# Mutating a minibinder against a SMI1/KNR4 family protein

The target was a SMI1/KNR4 family (SUKH-1) protein from Hymenobacter, possibly a single domain of it: MNISLLKAAWEKAHIRAAQPASRAEIRAFERKYSVQLPKDMFDYFEQVNGMLDGEADDDLFAFYSLDQLETVADKFKDWHGVPKYSDALTTLDKPETYFVFSDFFINLEAFAIRLDDSSIFNQHVYAICGGIHQVVATSFSAFIDLYLHDSDTLII

The starting design was a 90-residue minibinder: MNLFEFYLKLAEIIRPFRAQRKANRKSDDDDDEDEFIEELVELLKEHKDEFSDEDKKEVKEFVKAVGKRYDLKHMSPKSLKAFVKDILNE

Folding the sequences together gives this model.
Amino acid sequence: MNISLLKAAWEKAHIRAAQPASRAEIRAFERKYSVQLPKDMFDYFEQVNGMLDGEADDDLFAFYSLDQLETVADKFKDWHGVPKYSDALTTLDKPETYFVFSDFFINLEAFAIRLDDSSIFNQHVYAICGGIHQVVATSFSAFIDLYLHDSDTLII
Amino acid sequence: MNLFEFYLKLAEIIRPFRAQRKANRKSDDDDDEDEFIEELVELLKEHKDEFSDEDKKEVKEFVKAVGKRYDLKHMSPKSLKAFVKDILNE
């Protein structure tokens, strides 16, 4: 993953990145959820840490900072409206192991990475639209490459 | 009509507005926001009779969130929500 390309794209588009997370903050996140972030995602939070709260790019994607990450289980447990994300709590296996790090057009779609060492889909990135979900990338880095070069493929 | 489809059409309106707003940052001219509002009005009027009361409630909150995230200059998110409410109830 080329974090420099991501930063350059956001600077060119006048998108403000959040303050980079410290290693201590990232390790605290890992302890809180008993997970180990893949190296590419760890480096992403340490160098960029998503967009400032409320920012979105011209293609209507938003990327969350570390302190805004939530599991699918937590983010959507009281969800009302369209898409019906309460259905995701039933259709996803172990929804507490999916971490939502980005959305398209104010949660018209959500993007989550699965962090579950017991799963063969560990570290895969899912596009989620209510009760519908699909793997769109096999790693965080692959997702960022698609976002930068072919983001239409992420809209399901 | 499915609200999901309405939101997809709204996304198609928003994308050109954001591109025009960036091109116009040096200008005092806010025609891009006026064009967005006009297109939003037309989209709402086109579909309002297909919305349930619950749909209308959700649409107002969603459009308020759009106004907040995409920095409308002439309408606060609350004003935009009230504006949408009036159109939906016409």

The site centred on a hydrophobic patch formed by target L60, F104, F105, I106 and L108. Nearby lay the target's V82 and P83, its acidic D103, and a loop carrying A56 and D58. The binder met this surface mainly with helices 1 and 3.

All structures and binding outcomes here were computed, and none was measured. Each variant was compared with its parent, the best design up to that point. Target residues are labelled as such; all others belong to the binder.

## R15M+R18S+R69A

For R15M+R18S+R69A, the model expected binding to fall sharply. In the parent, R15 lay against target L60 and F104, while R18 and R69 formed salt bridges with target D58 and D103, respectively. The replacements were all uncharged and could not keep those bridges, though the variant could not be placed reliably enough to show its contacts.

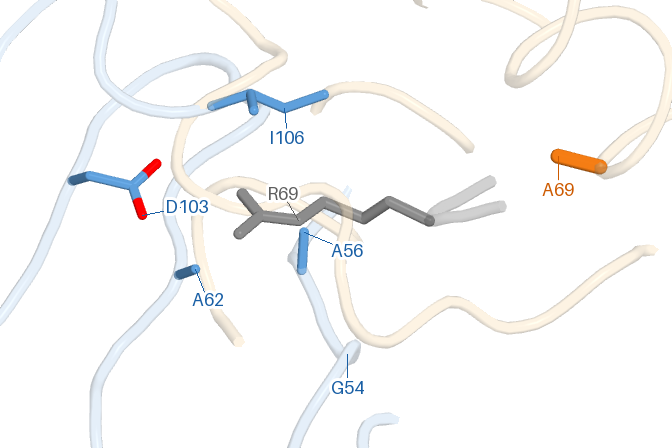
R69A on the parent's pose near target A56, D103 and I106, with the old side chain gray, the new one orange and target residues blue. Dashes in these pictures mark polar contacts in a single prediction; the text follows the consensus of the predictions, so the two can differ.

## F4K+A11D+I14Y+E58Q

For the F4K+A11D+I14Y+E58Q variant, predicted binding strength shrank greatly. F4 had covered target V82, P83, L108 and C129, and both A11 and I14 had touched target F105. The new pose was uncertain. Charges at positions 4 and 11 probably suited these nonpolar surfaces poorly, but no mutation was tested separately.

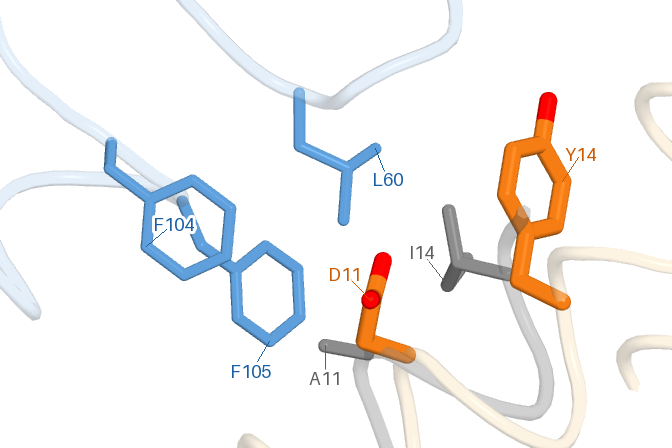
I14Y and A11D on the parent's pose, with target L60, F104 and F105.

## A65N

When A65N was introduced into the parent, modelled binding declined. The alanine methyl had rested on target I106, and the variant had no dependable pose. Asparagine is larger and polar, so it may have crowded this spot or lacked a hydrogen-bond partner there.

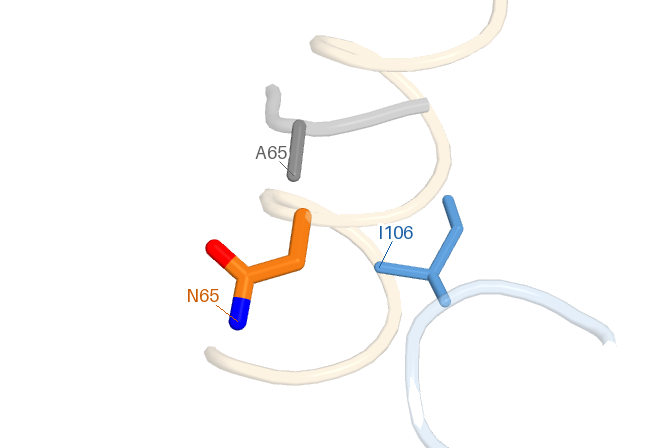
A65N beside target I106.

## R18Q+E58N+R69G

The computed result for R18Q+E58N+R69G was a large loss of binding relative to the parent. Both arginine salt bridges became impossible, and E58, which had hydrogen-bonded to the backbone of target V82, was shortened. Glycine may also have loosened helix 3. With the binding mode unresolved, these effects could not be separated.

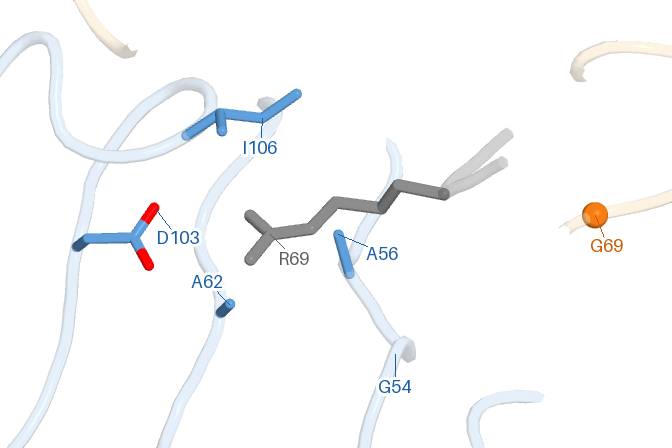
R69G on the parent's pose, near target A56, D103 and I106.

## R15E+E58D+A65I+R69H

For R15E+E58D+A65I+R69H, binding was expected to drop steeply. No clear arrangement emerged for the complex. Glutamate at 15 would bring negative charge near the target's acidic loop, isoleucine would add bulk beside target I106, and histidine would be a short, mostly neutral partner for target D103.

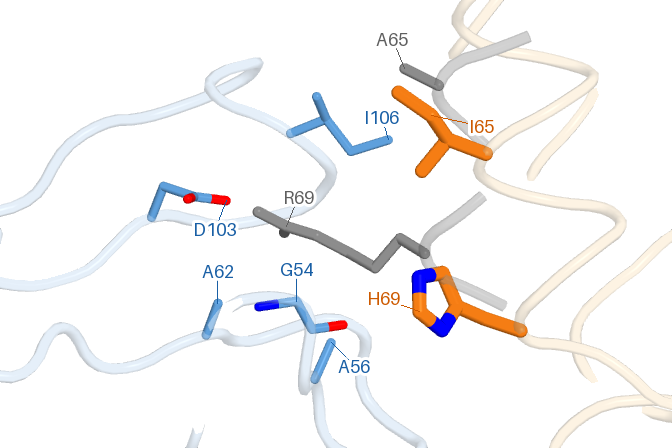
R69H and A65I on the parent's pose, with target A56, D103 and I106.

## Y70H

For the Y70H variant, the predicted strength of binding fell a long way. Y70 had spanned target A56, L60, F105 and I106. The variant's placement was unreliable, but this lone mutation suggested that a smaller, more polar ring could not replace tyrosine on the hydrophobic patch.

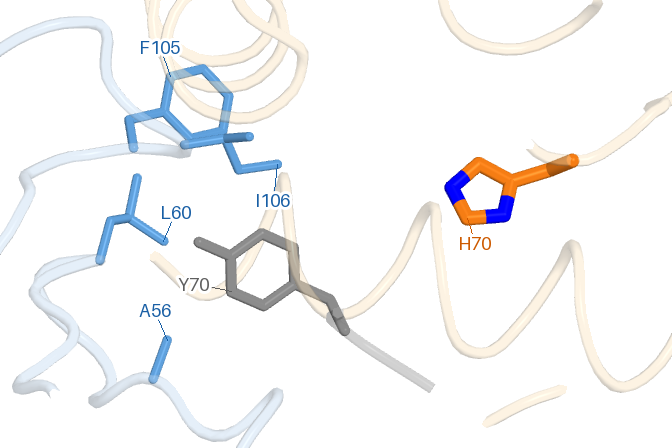
Y70H on the parent's pose, among target A56, L60, F105 and I106.

## L8N+R15Q+E58R

With L8N+R15Q+E58R in the parent, modelled binding declined severely. The mutations put a polar group where L8 had met target L108, neutralized R15, and reversed the charge beside target G81 and V82. The model settled on no convincing pose, leaving the cause open.

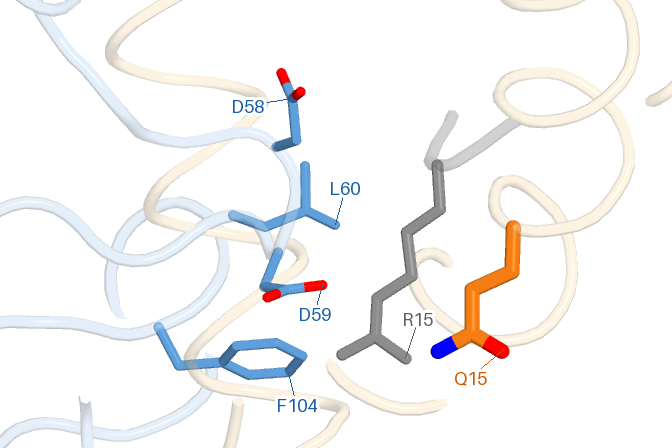
R15Q on the parent's pose, near target D58, D59, L60 and F104.

## L3I+F4E+A11I+R69F

Predicted binding for L3I+F4E+A11I+R69F came out far below the parent's. L3I was a conservative change beside target V82, but F4E traded a well-packed ring for a charge, A11I added bulk against target F105, and R69F removed the partner of target D103. Any of these might have contributed, and the new contacts could not be established.

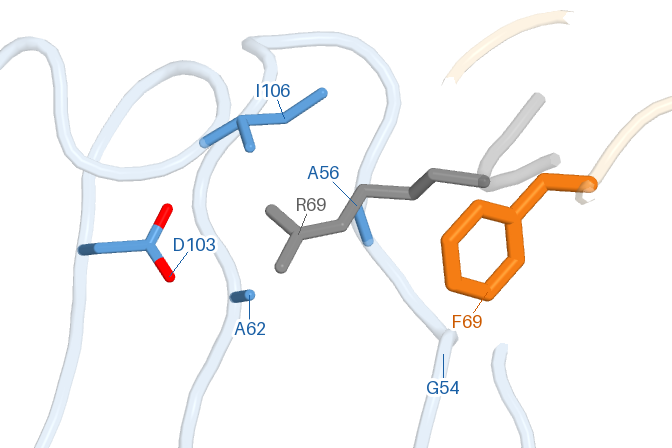
R69F on the parent's pose, near target A56, D103 and I106.

## R15V+R18D+R69Y

For R15V+R18D+R69Y, the model expected a steep fall in binding. Three positive charges disappeared, and an aspartate took the place facing target D58. Repulsion was a plausible contributor, although the pose was too doubtful to confirm it.

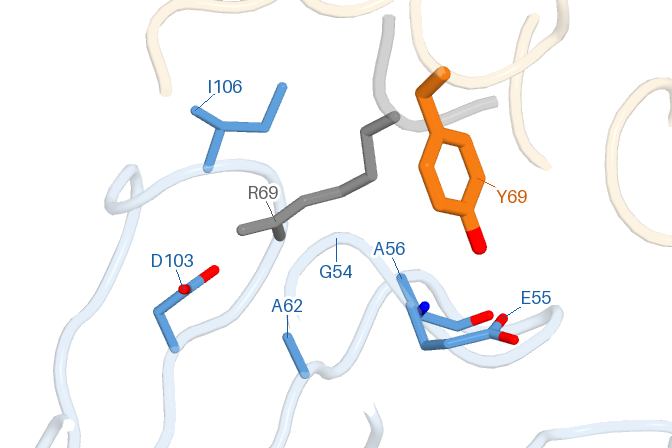
R69Y on the parent's pose, with target E55, A56, D103 and I106.

## V59I

For the V59I variant, predicted binding strength grew. Neither residue at this helix 3 position touched the target consistently, and R15 lost its contact with target L60, so the contacts did not explain the gain. The extra carbon may have adjusted packing within the binder. This variant became the parent.

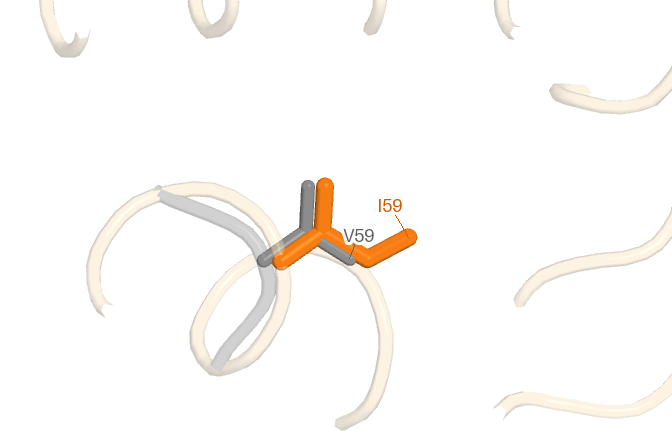
V59I, with no target residue close enough to be drawn.

## R18K+E58D+R69F

When R18K+E58D+R69F was introduced, computed binding weakened. K18 kept the salt bridge with target D58 and added a hydrogen bond to the backbone of target A56. The binder's D58 touched target V82 but lacked the glutamate's hydrogen bonds to the backbone of target G81 and V82.

F69 lay against target G54, A56 and I106 but could not pair with target D103. F62 and V66 also came away from target I106. These losses may have outweighed the new contacts, and the V59I design remained the parent.

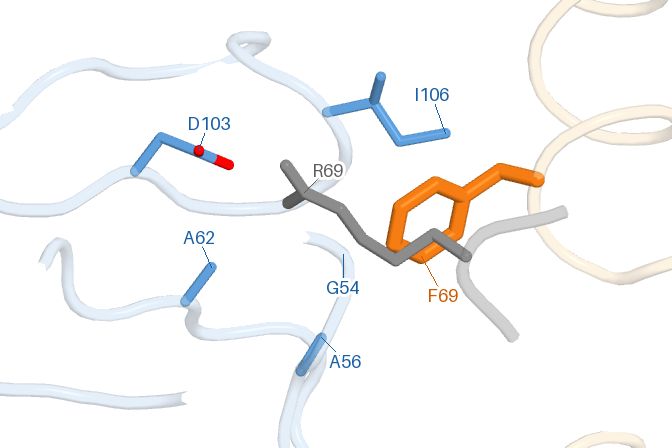
R69F beside target G54, A56, D103 and I106.

## L3F+R18N+E58S

The prediction for L3F+R18N+E58S was a gain in binding over the parent. F3 kept the contact with target V82, and S58 touched that residue without the glutamate's hydrogen bonds. N18 gave up the salt bridge with target D58, instead hydrogen-bonding to the backbone of target A56 and D57 and resting on target L60.

Nearby, R21 reached the backbone of target G54 and K22 met target H14, while a few hydrophobic contacts elsewhere were lost. A short amide may have let helix 1 fit the loop better, though no single mutation could be credited. All three were carried forward.

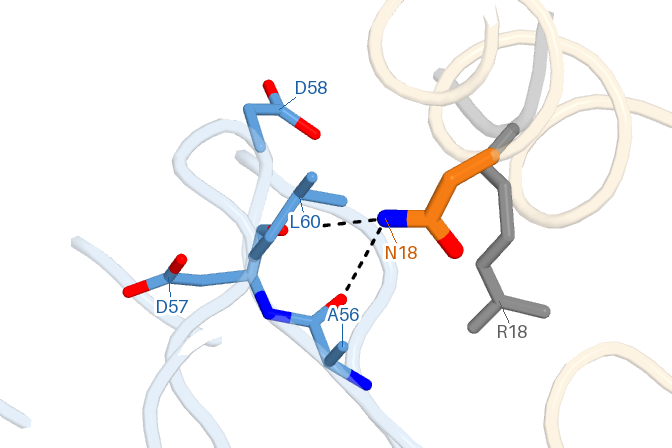
R18N with target A56, D57, D58 and L60, the old binder overlaid on the new pose.

## S58D

For S58D, the model expected binding to rise. Serine and aspartate both touched target V82, so the local contacts gave no explanation. The visible change lay elsewhere, as R15 formed a salt bridge with target D59, perhaps through a small shift of the binder. S58D was kept.

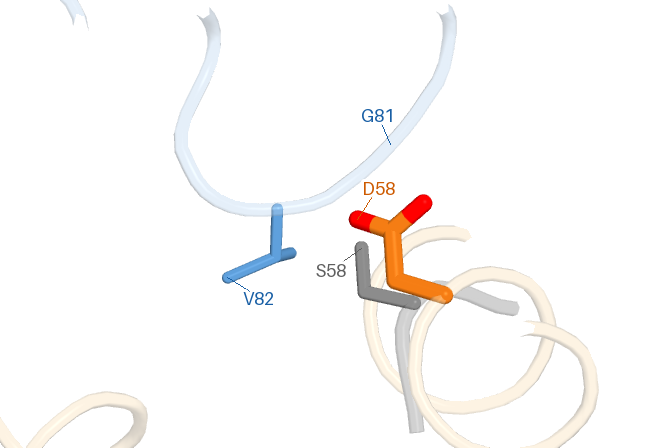
S58D beside target G81 and V82.

## L8W

For the L8W variant, predicted binding strength stayed about the same. Leucine had only grazed target F104 and L108, whereas tryptophan settled against target F104 and I155. However, F4 lost touch with target C129, R15 with target D59, and V66 with target F105. The larger ring apparently traded some contacts for others, and L8 was retained.

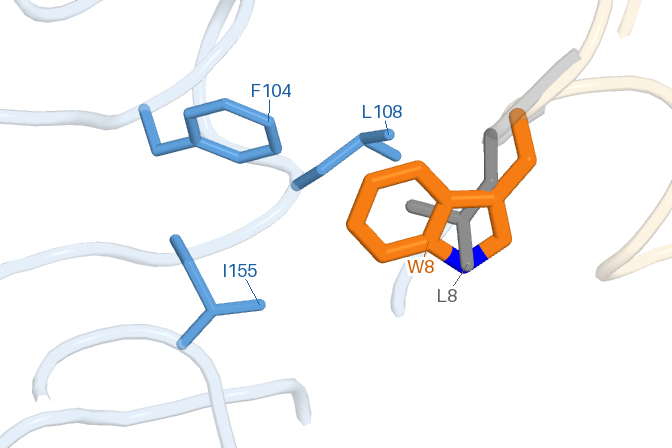
L8W with target F104, L108 and I155.

## L8I+A11N+A65S

When L8I+A11N+A65S entered the parent, modelled binding deteriorated badly. L8 and A65 had made only light contacts, while A11 sat directly on target F105. No trustworthy pose was found. Making both alanines polar beside target F105 and I106 was a possible cause, consistent with the earlier A65N result.

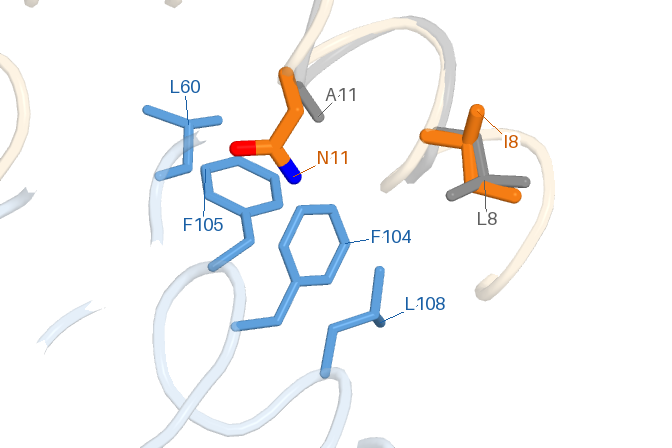
A11N and L8I on the parent's pose, with target L60, F104, F105 and L108.

## D58W

Computed binding for the binder's D58W mutation showed a large loss against the parent. Tryptophan touched target V82 and even hydrogen-bonded to its backbone. Yet Y7 moved from target V82 to target F105, F4 left target C129, and R15 lost its packing against target D59. The bulky ring probably disturbed the surrounding fit more than its own contacts could repay.

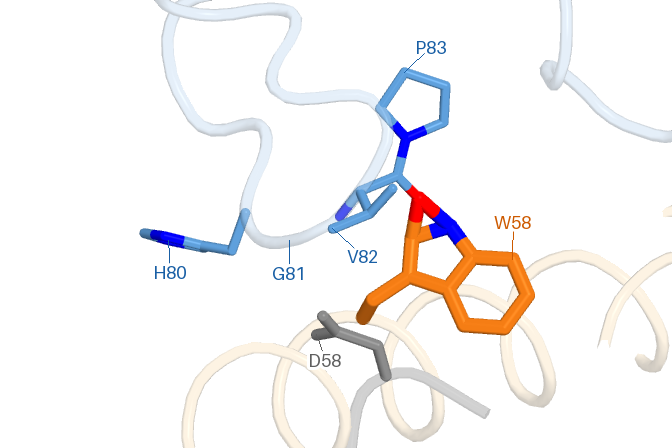
D58W beside target H80, G81, V82 and P83.

## I14A+R15K+E39N+K45R

For I14A+R15K+E39N+K45R, binding was predicted to rise. A14 still touched target F105 but no longer reached target L60. K15 stayed against target D59 and L60 without the arginine's salt bridge. Positions 39 and 45, in helix 2, had no lasting target contact before or after. The contacts did not account for the gain, and all four mutations passed into the new parent.

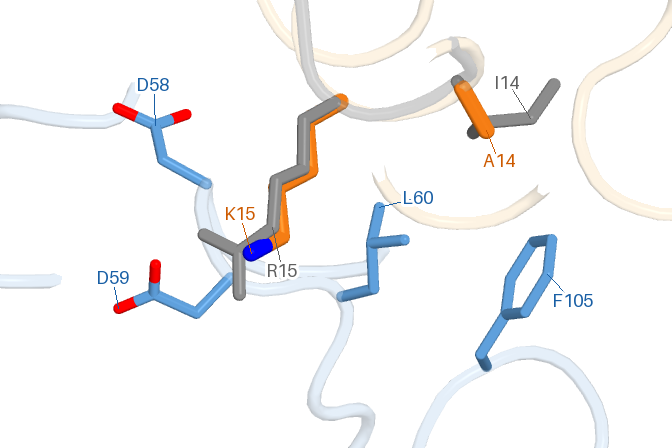
R15K and I14A with target D58, D59, L60 and F105.

## N18K+R25K+D34E

For the N18K+R25K+D34E variant, predicted binding strength shrank drastically. N18 had held the backbone of target A56 and D57. R25 had hydrogen-bonded to the backbone of target H14 and paired with target E55, despite lying near the like-charged target R16. D34 had no stable target contact. The variant's pose was ambiguous, but lysines may have been unable to reproduce the hydrogen-bond geometry of the amide and guanidinium groups.

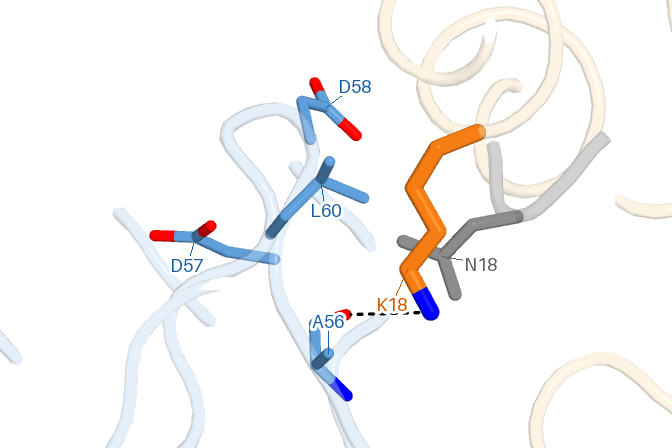
N18K near target A56, D57, D58 and L60.

## The final design

The best design overall carried L3F+I14A+R15K+R18N+E39N+K45R+E58D+V59I. Its interface was modelled with confidence, and its predicted binding was far better than the starting design's.

Final sequence: MNFFEFYLKLAEIAKPFNAQRKANRKSDDDDDEDEFIENLVELLREHKDEFSDEDKKDIKEFVKAVGKRYDLKHMSPKSLKAFVKDILNE

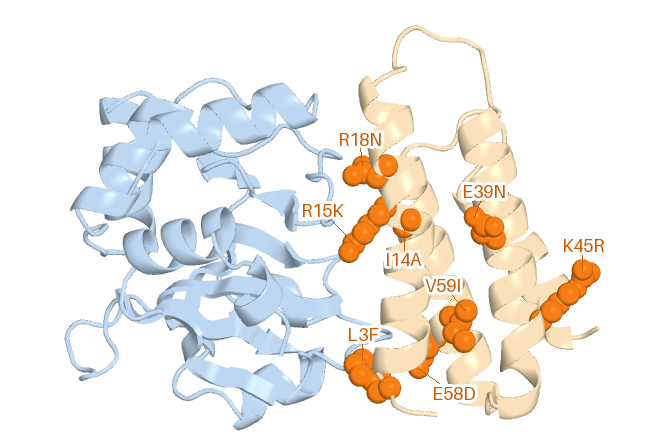
The final complex, with the target pale blue, the binder pale orange and side chains that differ from the start as orange spheres.

## What this target wants from a binder

The predictions favored nonpolar cover for the target's hydrophobic patch. L10, A11, A14, F62 and V66 surrounded target F105, while F62 and Y70 met target I106. The aromatic F3, F4 and Y7 together covered target V82, P83, L108 and C129. Single mutations supported tyrosine over histidine at 70 and alanine over asparagine at 65. Every variant that replaced F4 or A11 fared poorly, though always with other mutations present.

Around the patch, the predictions favored polar side chains that reached the target's loop backbone and acidic residues. N18 held target A56 and D57, R21 held target G54, and K22, R25 and R69 paired with target D58, E55 and D103, respectively. No variant lacking R69 improved, although that change was never isolated. At binder position 58, aspartate was preferred to serine and strongly preferred to tryptophan. Away from the interface, isoleucine was preferred to valine at 59.

The predictions argued against charged or polar groups on the hydrophobic patch, against stripping several positive charges at once, and against adding bulk merely to gain contact. Tryptophan brought no net benefit at position 8 and a large predicted loss at 58.